# Mutating an antibody Fv against a tRNA sulfurtransferase

This site asks an antibody to cover exposed aromatic and aliphatic side chains while accommodating the histidines, lysine and glutamate among them. Burying nonpolar surface is favorable, but burying a polar group without a partner is costly. The target was a tRNA sulfurtransferase, possibly a single domain of it, from unclassified Porticoccaceae.

Target sequence: MASIETITQPQAEDIILDIRHPDETEQRPLIWTGNKIICLPFFQIVKHVNELDRRQSYLLYCEKGIMSRLHADSMQKSGFEKIAVFIPLP

Starting Fv: VH: EVKLEESGGGLVQAGGSMKLSCVASGFTFSDAIMNWVRQSPEKGLEWVAEISNSIFSYATHYAESVKGRFSISRDDSRSTVYLQMNNLRAEDTGIYYCTRDDAPGPYVMDYWGQGTSVTVSS VL: DIVLTQSPASLAVSPGQRATISCRPSESLNELGVNNLNWFQQKPGQPPKLLIYAASYRASGVPARFTGSGSGTDFSLNIHPMEEDDIAMYFCQQDLTPLETFGGGTKLEIK

Modelled complex:
């Protein structure tokens, strides 16, 4: 099983999943252009993960990457083909 | 202001059919995950059905007690969710609420309608 | 189905005191560090209102006197100080998977 990559430069087809608590998203919005950003808080991922398209490329975002890596690893084990963590450069 | 308004309830004979509607306003309906929850004195609150949004491929889920008899659907262009109820039984009697999950937000069932009453007679 | 056992069925509390309502799921609601347990308040003639989500987070506009705690298979809702406006039915609900269930409810009254 491949380790989860960290991506700093998304490809155009990548969908960014912002998995932070909405309070964090409101206080510190992710400012990023060129990709679709979907807010999917970490406490909803498990409930709905089986309804996502496993062939779609997803990049999971949280500010430090720790929660994103945990969930990305879980999603990879569930058959997601293109999953990684997004950490934008400062 | 978020508003959910159910309609279509009433009196129906056992074995009959009924279709409930819930019209939504005040939020981006196409982003929401929609639920039906019913309430009766005997069983309390009972989740009935869920329909997801396009992110989750409009997946549907049903309580075991209604699986095969009830069908949930949505029309995003009309901001409306439906519950088709077939082969109704006395135990289906109750107040039926439409409620939403705020996806992509954090909240589960954060807004509820006032409910529509369904009475199944034998 | 995951069964949620609430206790007590009815509770009377004096104003200013603490009310504690228990919810015990038939299996753990913890997944990847998230406890998938929510609390709802229902006043007579009204639909339920979300109070607490993910075991311990207050919904928007919910007063700080409402506190959710617990994990796994043992959860509680605390109301302190108790106010007359808090007279209602309280329900726990799990959303670990799309197959959701509710507890049987607890009636909270003024003593």
């Amino acid at each position: 099983m491949a380790s989860i990559e960290t991506i700093t430069q998304p490809q155009a087809e990548d969908i960014i999943l912002d998995i932070r608590h909405p309070d964090e998203t409101e206080q510190r919005p992710l400012i990023w252009t060129g990709n679709k950003i979907i807010c999917l808080p970490f406490f909803q991922i498990v409930k709905h993960v089986n309804e996502l398209d496993r062939r779609q490329s997803y990049l999971l975002y949280c500010e430090k990457g720790i929660m994103s890596r945990l969930h990305a690893d879980s999603m990879q084990k569930s058959g997601f083909e293109k999953i990684a963590v997004f950490i934008p450069l400062p | 202001e978020v508003k959910l308004e159910e309609s279509g309830g009433g009196l129906v004979q056992a074995g009959g059919s009924m279709k409930l509607s819930c019209v939504a306003s005040g939020f981006t309906f196409s982003d929401a995950i929609m639920n039906w929850v019913r309430q009766s004195p005997e069983k309390g609150l009972e989740w009935v059905a869920e329909i997801s949004n396009s992110i989750f491929s409009y997946a549907t889920h049903y309580a075991e007690s209604v699986k095969g008899r009830f069908s949930i659907s949505r029309d995003d262009s009309r901001s409306t969710v439906y519950l088709q109820m077939n082969n109704l039984r006395a135990e289906d009697t109750g107040i039926y609420y439409c409620t939403r999950d705020d996806a992509p937000g954090p909240y589960v069932m954060d807004y509820w309608g006032q409910g529509t009453s369904v009475t199944v007679s034998s | 189905d995951i069964v949620l056992t609430q206790s007590p069925a009815s509770l009377a509390v004096s104003p200013g005191q603490r009310a504690t309502i228990s919810c015990r799921p038939s299996e753990s609601l913890n997944e990847l560090g998230v406890n998938n347990l929510n609390w709802f308040q229902q006043k007579p003639g009204q639909p339920p209102k979300l109070l607490i989500y993910a075991a311990s987070y207050r919904a928007s506009g919910v007063p700080a006197r409402f506190t959710g705690s617990g994990s796994g298979t043992d959860f509680s809702l605390n109301i302190h100080p108790m106010e007359e406006d808090d007279i209602a039915m309280y329900f726990c609900q799990q959303d670990l998977t799309p197959l959701e269930t509710f507890g049987g409810g607890t009636k909270l009254e003024i003593k």

All structures and binding outcomes here came from prediction, not experiment. Each design was compared with its parent, the best design up to that point. Antibody residues are marked VH or VL and numbered sequentially along each chain; unmarked residues belong to the target.

## VH Phe56Arg

VH Phe56Arg was predicted to impair binding. The original CDR-H2 phenylalanine lay against Leu40, His48, Glu51 and Leu52, whereas the mutant could not be placed reliably. Arginine might pair with Glu51, but its charge probably suited the leucines poorly.

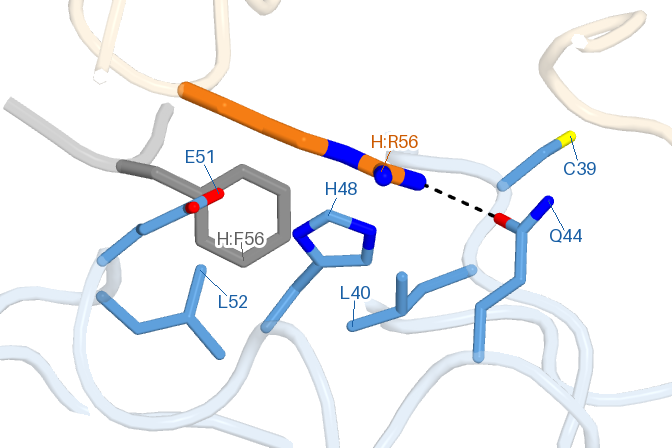
VH Phe56Arg near Leu40, His48, Glu51 and Leu52, with the old side chain gray, the new one orange and target residues blue. These views use one predicted model apiece and draw its polar contacts as dashes; the text goes by what most predictions agree on, which may be fewer bonds.

## VH Phe56Gly

VH Phe56Gly ranked worse, and its binding position was uncertain. Glycine left no side chain to cover the leucines and may also have loosened the loop.

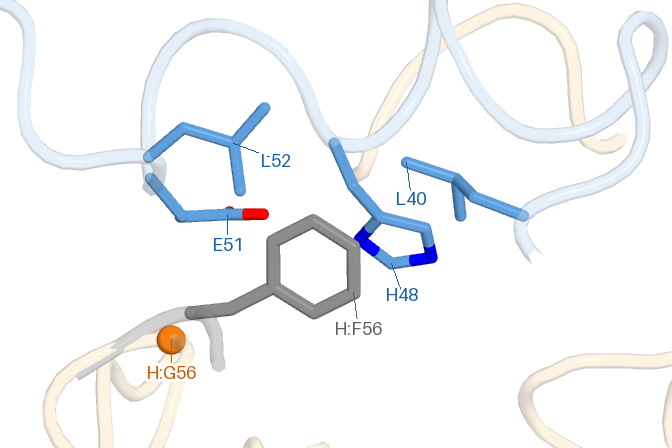
VH Phe56Gly laid onto the parent's pose, with Leu40, His48, Glu51 and Leu52.

## VH Phe56Tyr

With VH Phe56Tyr, the modelled interaction got weaker. Tyrosine kept the ring and added only a hydroxyl, yet no dependable complex emerged. The patch may have lacked room or a partner for that group.

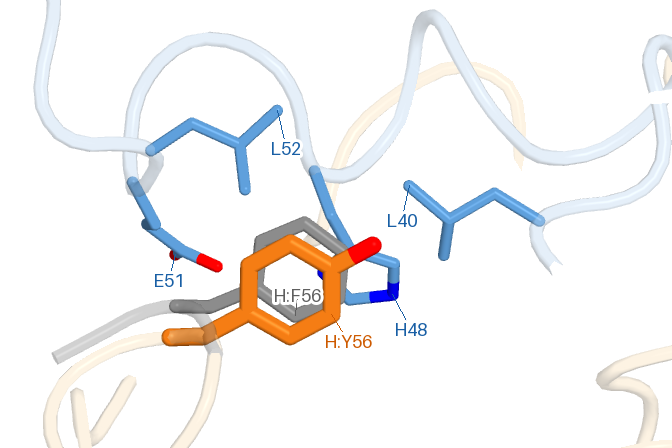
VH Phe56Tyr beside Leu40, His48, Glu51 and Leu52.

## VH Ser52Arg

VH Ser52Arg ranked worse. The CDR-H2 serine had only grazed His48 and Glu51. The mutant's placement was unreliable, so crowding by the much longer arginine was plausible but unconfirmed.

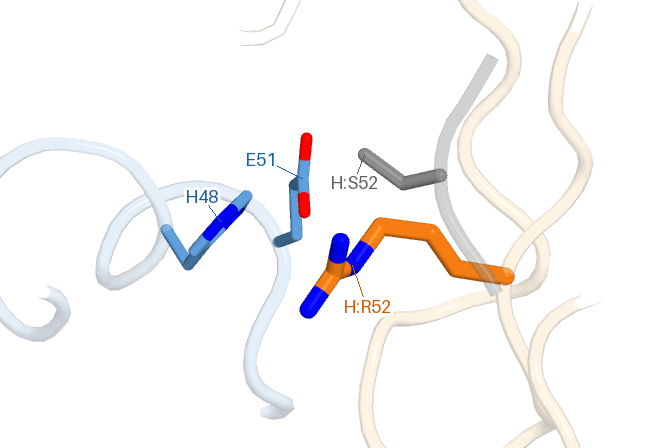
VH Ser52Arg near His48 and Glu51.

## VL Val34Leu

The prediction for VL Val34Leu was impaired binding. Valine in CDR-L1 had rested against Phe42 and Phe43, and leucine gave no trustworthy arrangement. Since both are hydrophobic, the extra length was the likelier problem.

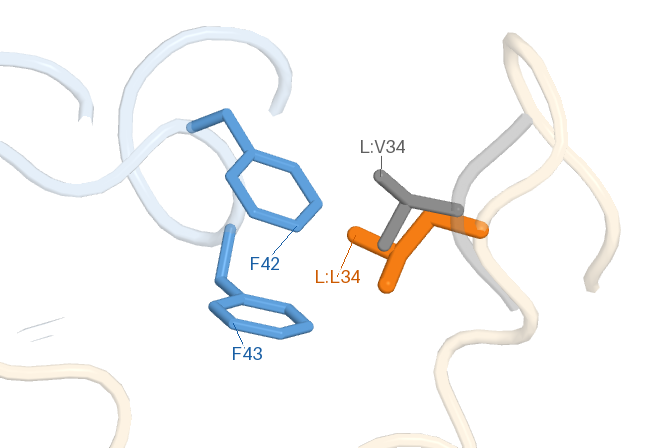
VL Val34Leu beside Phe42 and Phe43.

## VH Phe56Val

VH Phe56Val weakened the modelled interaction and left the complex poorly defined. Valine was nonpolar but probably too short to span the surface from Leu40 to Leu52 as the ring had.

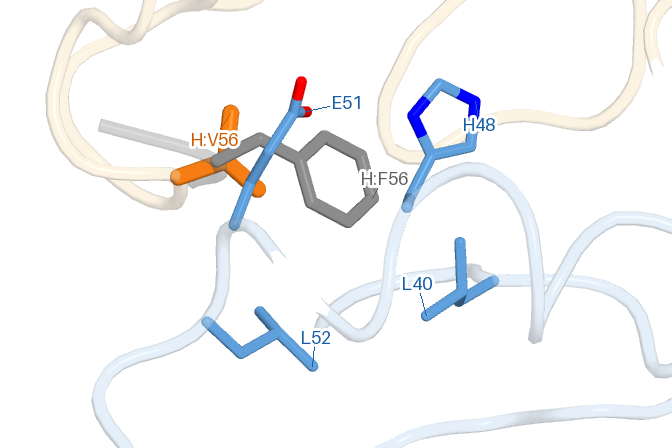
VH Phe56Val with Leu40, His48, Glu51 and Leu52.

## VL Asn36Ser

VL Asn36Ser ranked far better and became the parent. Both asparagine and serine at this CDR-L1 position merely brushed Phe43, so the contact changes lay elsewhere. VH Tyr107 in CDR-H3 gained a hydrogen bond to the Cys39 backbone and settled against Leu40 and Pro41.

In exchange, VH Gly105 lost its backbone hydrogen bond to Gln44, VH Ile33 eased off His48, and VL Glu100 lost its packing against Lys47 while keeping the salt bridge. The smaller serine may have let the loops seat differently.

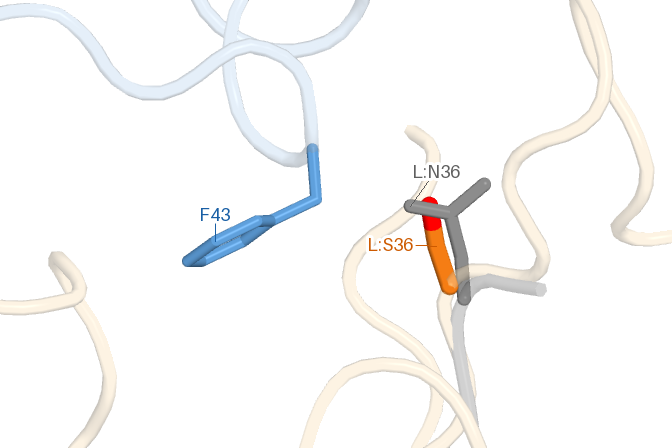
VL Asn36Ser near Phe43.

## VH Gly105Phe

VH Gly105Phe was predicted to impair binding. The CDR-H3 glycine had skimmed Pro22 and Pro41, while phenylalanine pressed against Pro22 and Thr25, and VL Glu100 regained its packing with Lys47. These additions did not explain the result; the loop may have needed glycine's backbone freedom.

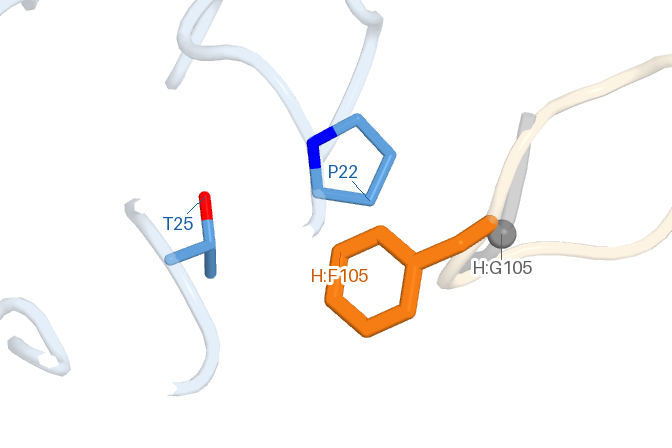
VH Gly105Phe with Pro22 and Thr25.

## VL Glu100Lys

The modelled interaction got weaker with VL Glu100Lys. The CDR-L3 glutamate had formed a salt bridge with Lys47, but lysine found no lasting partner, probably because like charges repel. VL Asp95 paired with Lys47 instead, while VH Glu50 lost its own bridge and VH Tyr107 lost its Cys39 and Leu40 contacts.

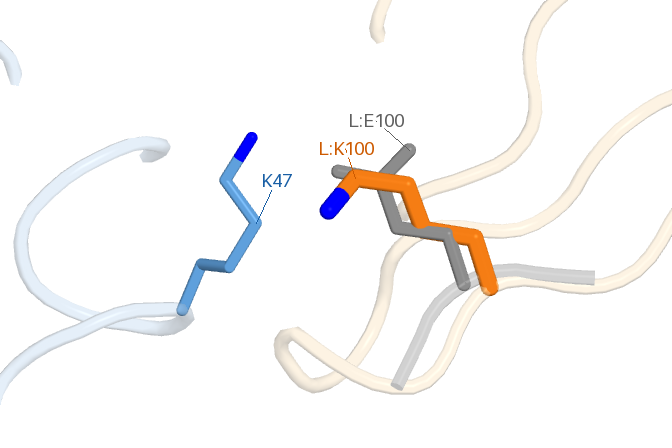
VL Glu100Lys near Lys47.

## VL Tyr53Val

VL Tyr53Val ranked far worse. This framework tyrosine had hydrogen-bonded to His21 and leaned on Phe43; valine, short and without a hydroxyl, did neither. VH Tyr107 also let go of Cys39, Leu40 and Pro41, suggesting that the VL tyrosine helped position the wider interface.

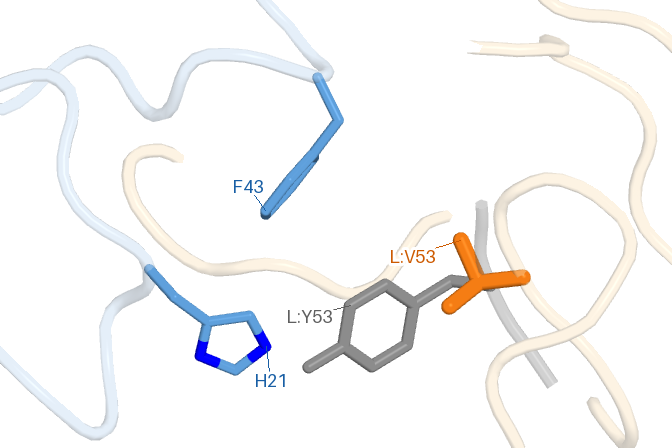
VL Tyr53Val with His21 and Phe43.

## VL Tyr53Lys

VL Tyr53Lys was predicted to impair binding severely. Despite its length and ability to donate hydrogen bonds, lysine held neither His21 nor Phe43. VH Tyr107 lost Cys39 and Pro41, and VL Asp95 lost a hydrogen bond to Gln44. A flexible charged chain was apparently no substitute for a rigid phenol.

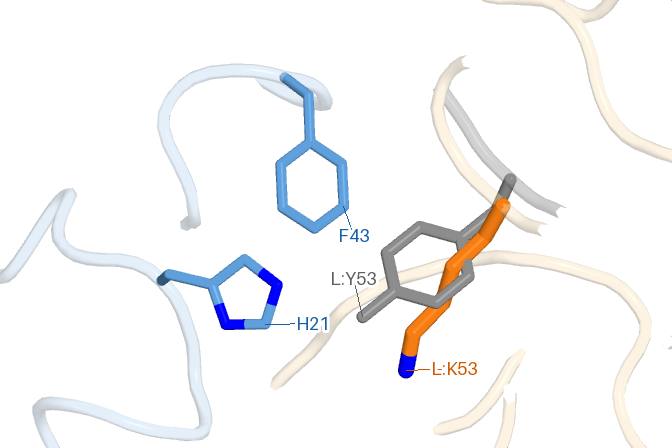
VL Tyr53Lys with His21 and Phe43.

## VL Glu100Tyr

VL Glu100Tyr ranked worse. It traded the salt bridge for glancing contact with Lys47 and His48. VH Glu50 again lost its bridge, and VH Tyr107 its Cys39 and Leu40 contacts, although VH Gly105 recovered its bond to Gln44. Since neutral and positive replacements both fell short, the negative charge itself seemed to matter.

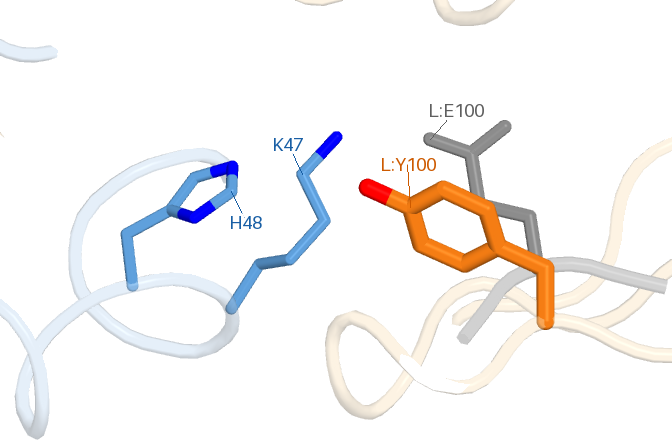
VL Glu100Tyr near Lys47 and His48.

## VH Phe56Ile

With VH Phe56Ile, the modelled interaction got much weaker, and no reliable placement was found. Branched isoleucine presumably could not reproduce the flat ring's fit against Leu40, His48, Glu51 and Leu52. Hydrophobicity alone appeared insufficient.

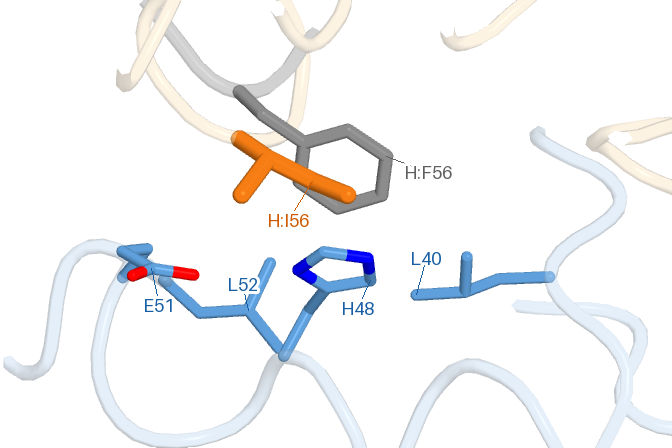
VH Phe56Ile beside Leu40, His48, Glu51 and Leu52.

## VH Pro104Lys

VH Pro104Lys was predicted to improve binding and was carried forward. The CDR-H3 proline had sat against Cys39, whereas lysine only grazed Pro22 and formed no salt bridge. The contacts did not account for the gain, though removing proline's backbone constraint may have helped.

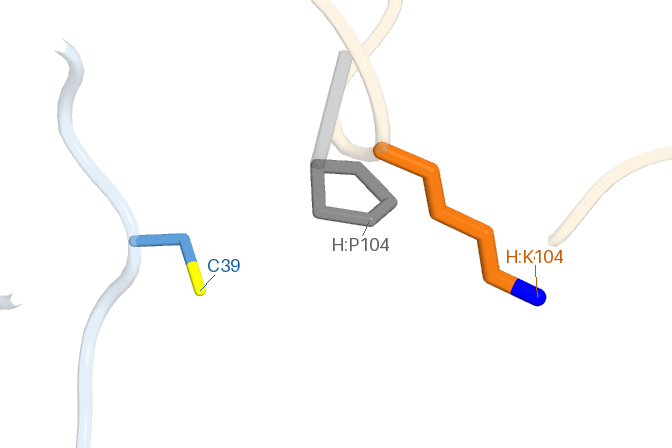
VH Pro104Lys near Cys39.

## VL Val34Ala

VL Val34Ala ranked better and became the next parent. Alanine kept valine's contacts with Phe42 and Phe43. New backbone hydrogen bonds joined VH Tyr107 to Gln44 and VL Leu32 to His71, and VL Tyr53 closed against His21, while VL Glu31 left Val46. Together with the earlier leucine result, this suggested that a small side chain allowed a closer approach.

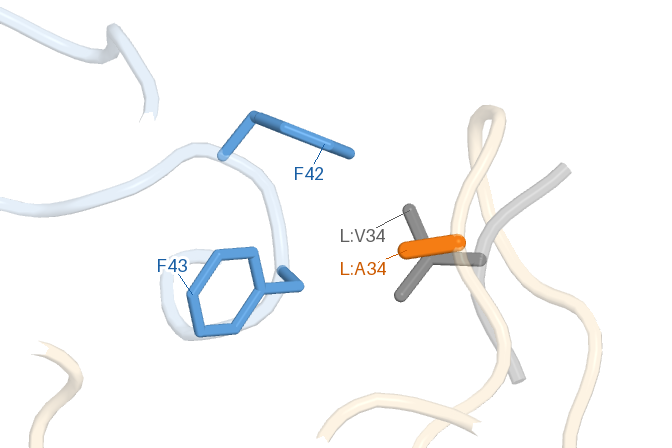
VL Val34Ala beside Phe42 and Phe43.

## VH Ile33Asn

VH Ile33Asn left predicted binding essentially unchanged and was not kept. In CDR-H1, asparagine replaced a faint contact with His48 by a hydrogen bond, and VL Leu96 gained a backbone-to-backbone bond with Lys47. These gains may have been offset as VH Tyr107 lost its Cys39 bond and VL Tyr53 its packing against His21.

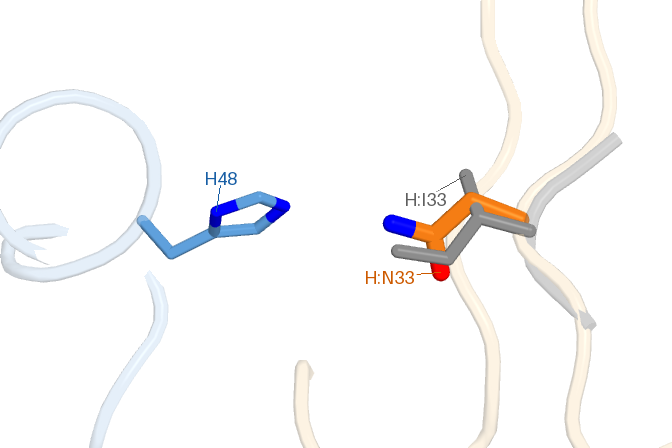
VH Ile33Asn near His48.

## VH Gly105Trp

The modelled interaction weakened with VH Gly105Trp. The indole lay against Pro22, which glycine had only skimmed, but VH Tyr107 lost its hydrogen bond to Cys39. As with phenylalanine, a bulky ring here may have cost the loop more than the new contact returned.

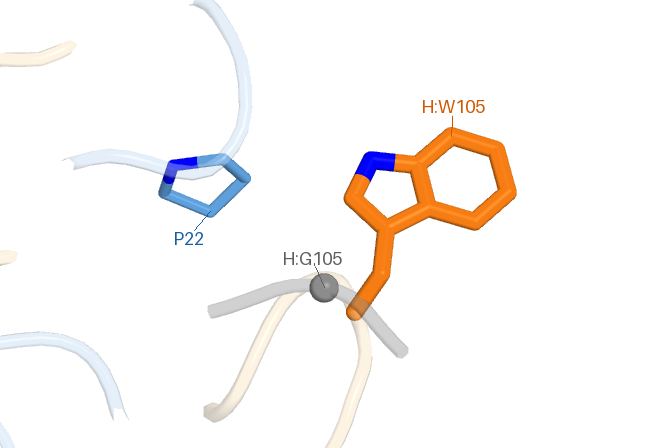
VH Gly105Trp beside Pro22.

## VH Pro106Tyr

VH Pro106Tyr ranked worse. The CDR-H3 proline had touched both Pro22 and Phe43. Tyrosine kept Pro22 and hydrogen-bonded to Asp23, but gave up Phe43, and VH Tyr107 lost its Cys39 bond. An exposed polar contact probably could not repay the loss of proline's compact fit.

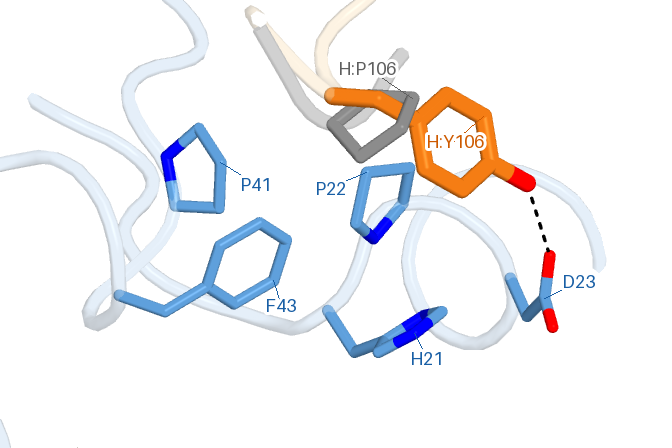
VH Pro106Tyr with His21, Pro22, Asp23, Pro41 and Phe43.

## VL Asn36Ser/VH Pro104Lys/VL Val34Ala

The best design combined these mutations. It ranked far better than the starting Fv, and its interface was predicted with confidence.

Final Fv: VH: EVKLEESGGGLVQAGGSMKLSCVASGFTFSDAIMNWVRQSPEKGLEWVAEISNSIFSYATHYAESVKGRFSISRDDSRSTVYLQMNNLRAEDTGIYYCTRDDAKGPYVMDYWGQGTSVTVSS VL: DIVLTQSPASLAVSPGQRATISCRPSESLNELGANSLNWFQQKPGQPPKLLIYAASYRASGVPARFTGSGSGTDFSLNIHPMEEDDIAMYFCQQDLTPLETFGGGTKLEIK

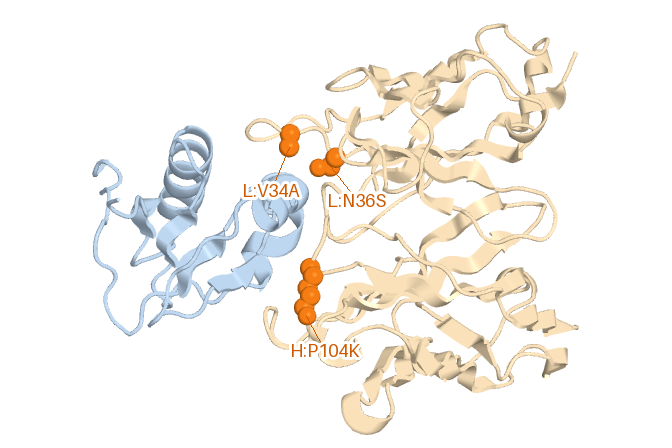
The final complex, with the target pale blue, the Fv pale orange and the mutated side chains as orange spheres.

## What the target wanted from a binder

The predictions favored phenylalanine at VH 56 over the Leu40, His48, Glu51 and Leu52 patch, where even tyrosine ranked worse. They favored tyrosine at VL 53, bridging His21 and Phe43, and glutamate at VL 100, joining VH Glu50 and VH Asp101 around Lys47. VH Tyr107 lay along Cys39, Leu40, Pro41, Gln44 and His48, though it was never mutated to test its contribution.

Near Phe42 and Phe43, the models preferred small residues: alanine at VL 34 and serine at VL 36. In CDR-H3, they favored lysine over proline at VH 104, with glycine retained at VH 105 and proline at VH 106. The changes to avoid were replacing VH Phe56 or VL Tyr53, removing the negative charge at VL 100, and adding bulk at VH 52, VH 105, VH 106 or VL 34. A new contact at the mutated residue did not by itself improve predicted binding.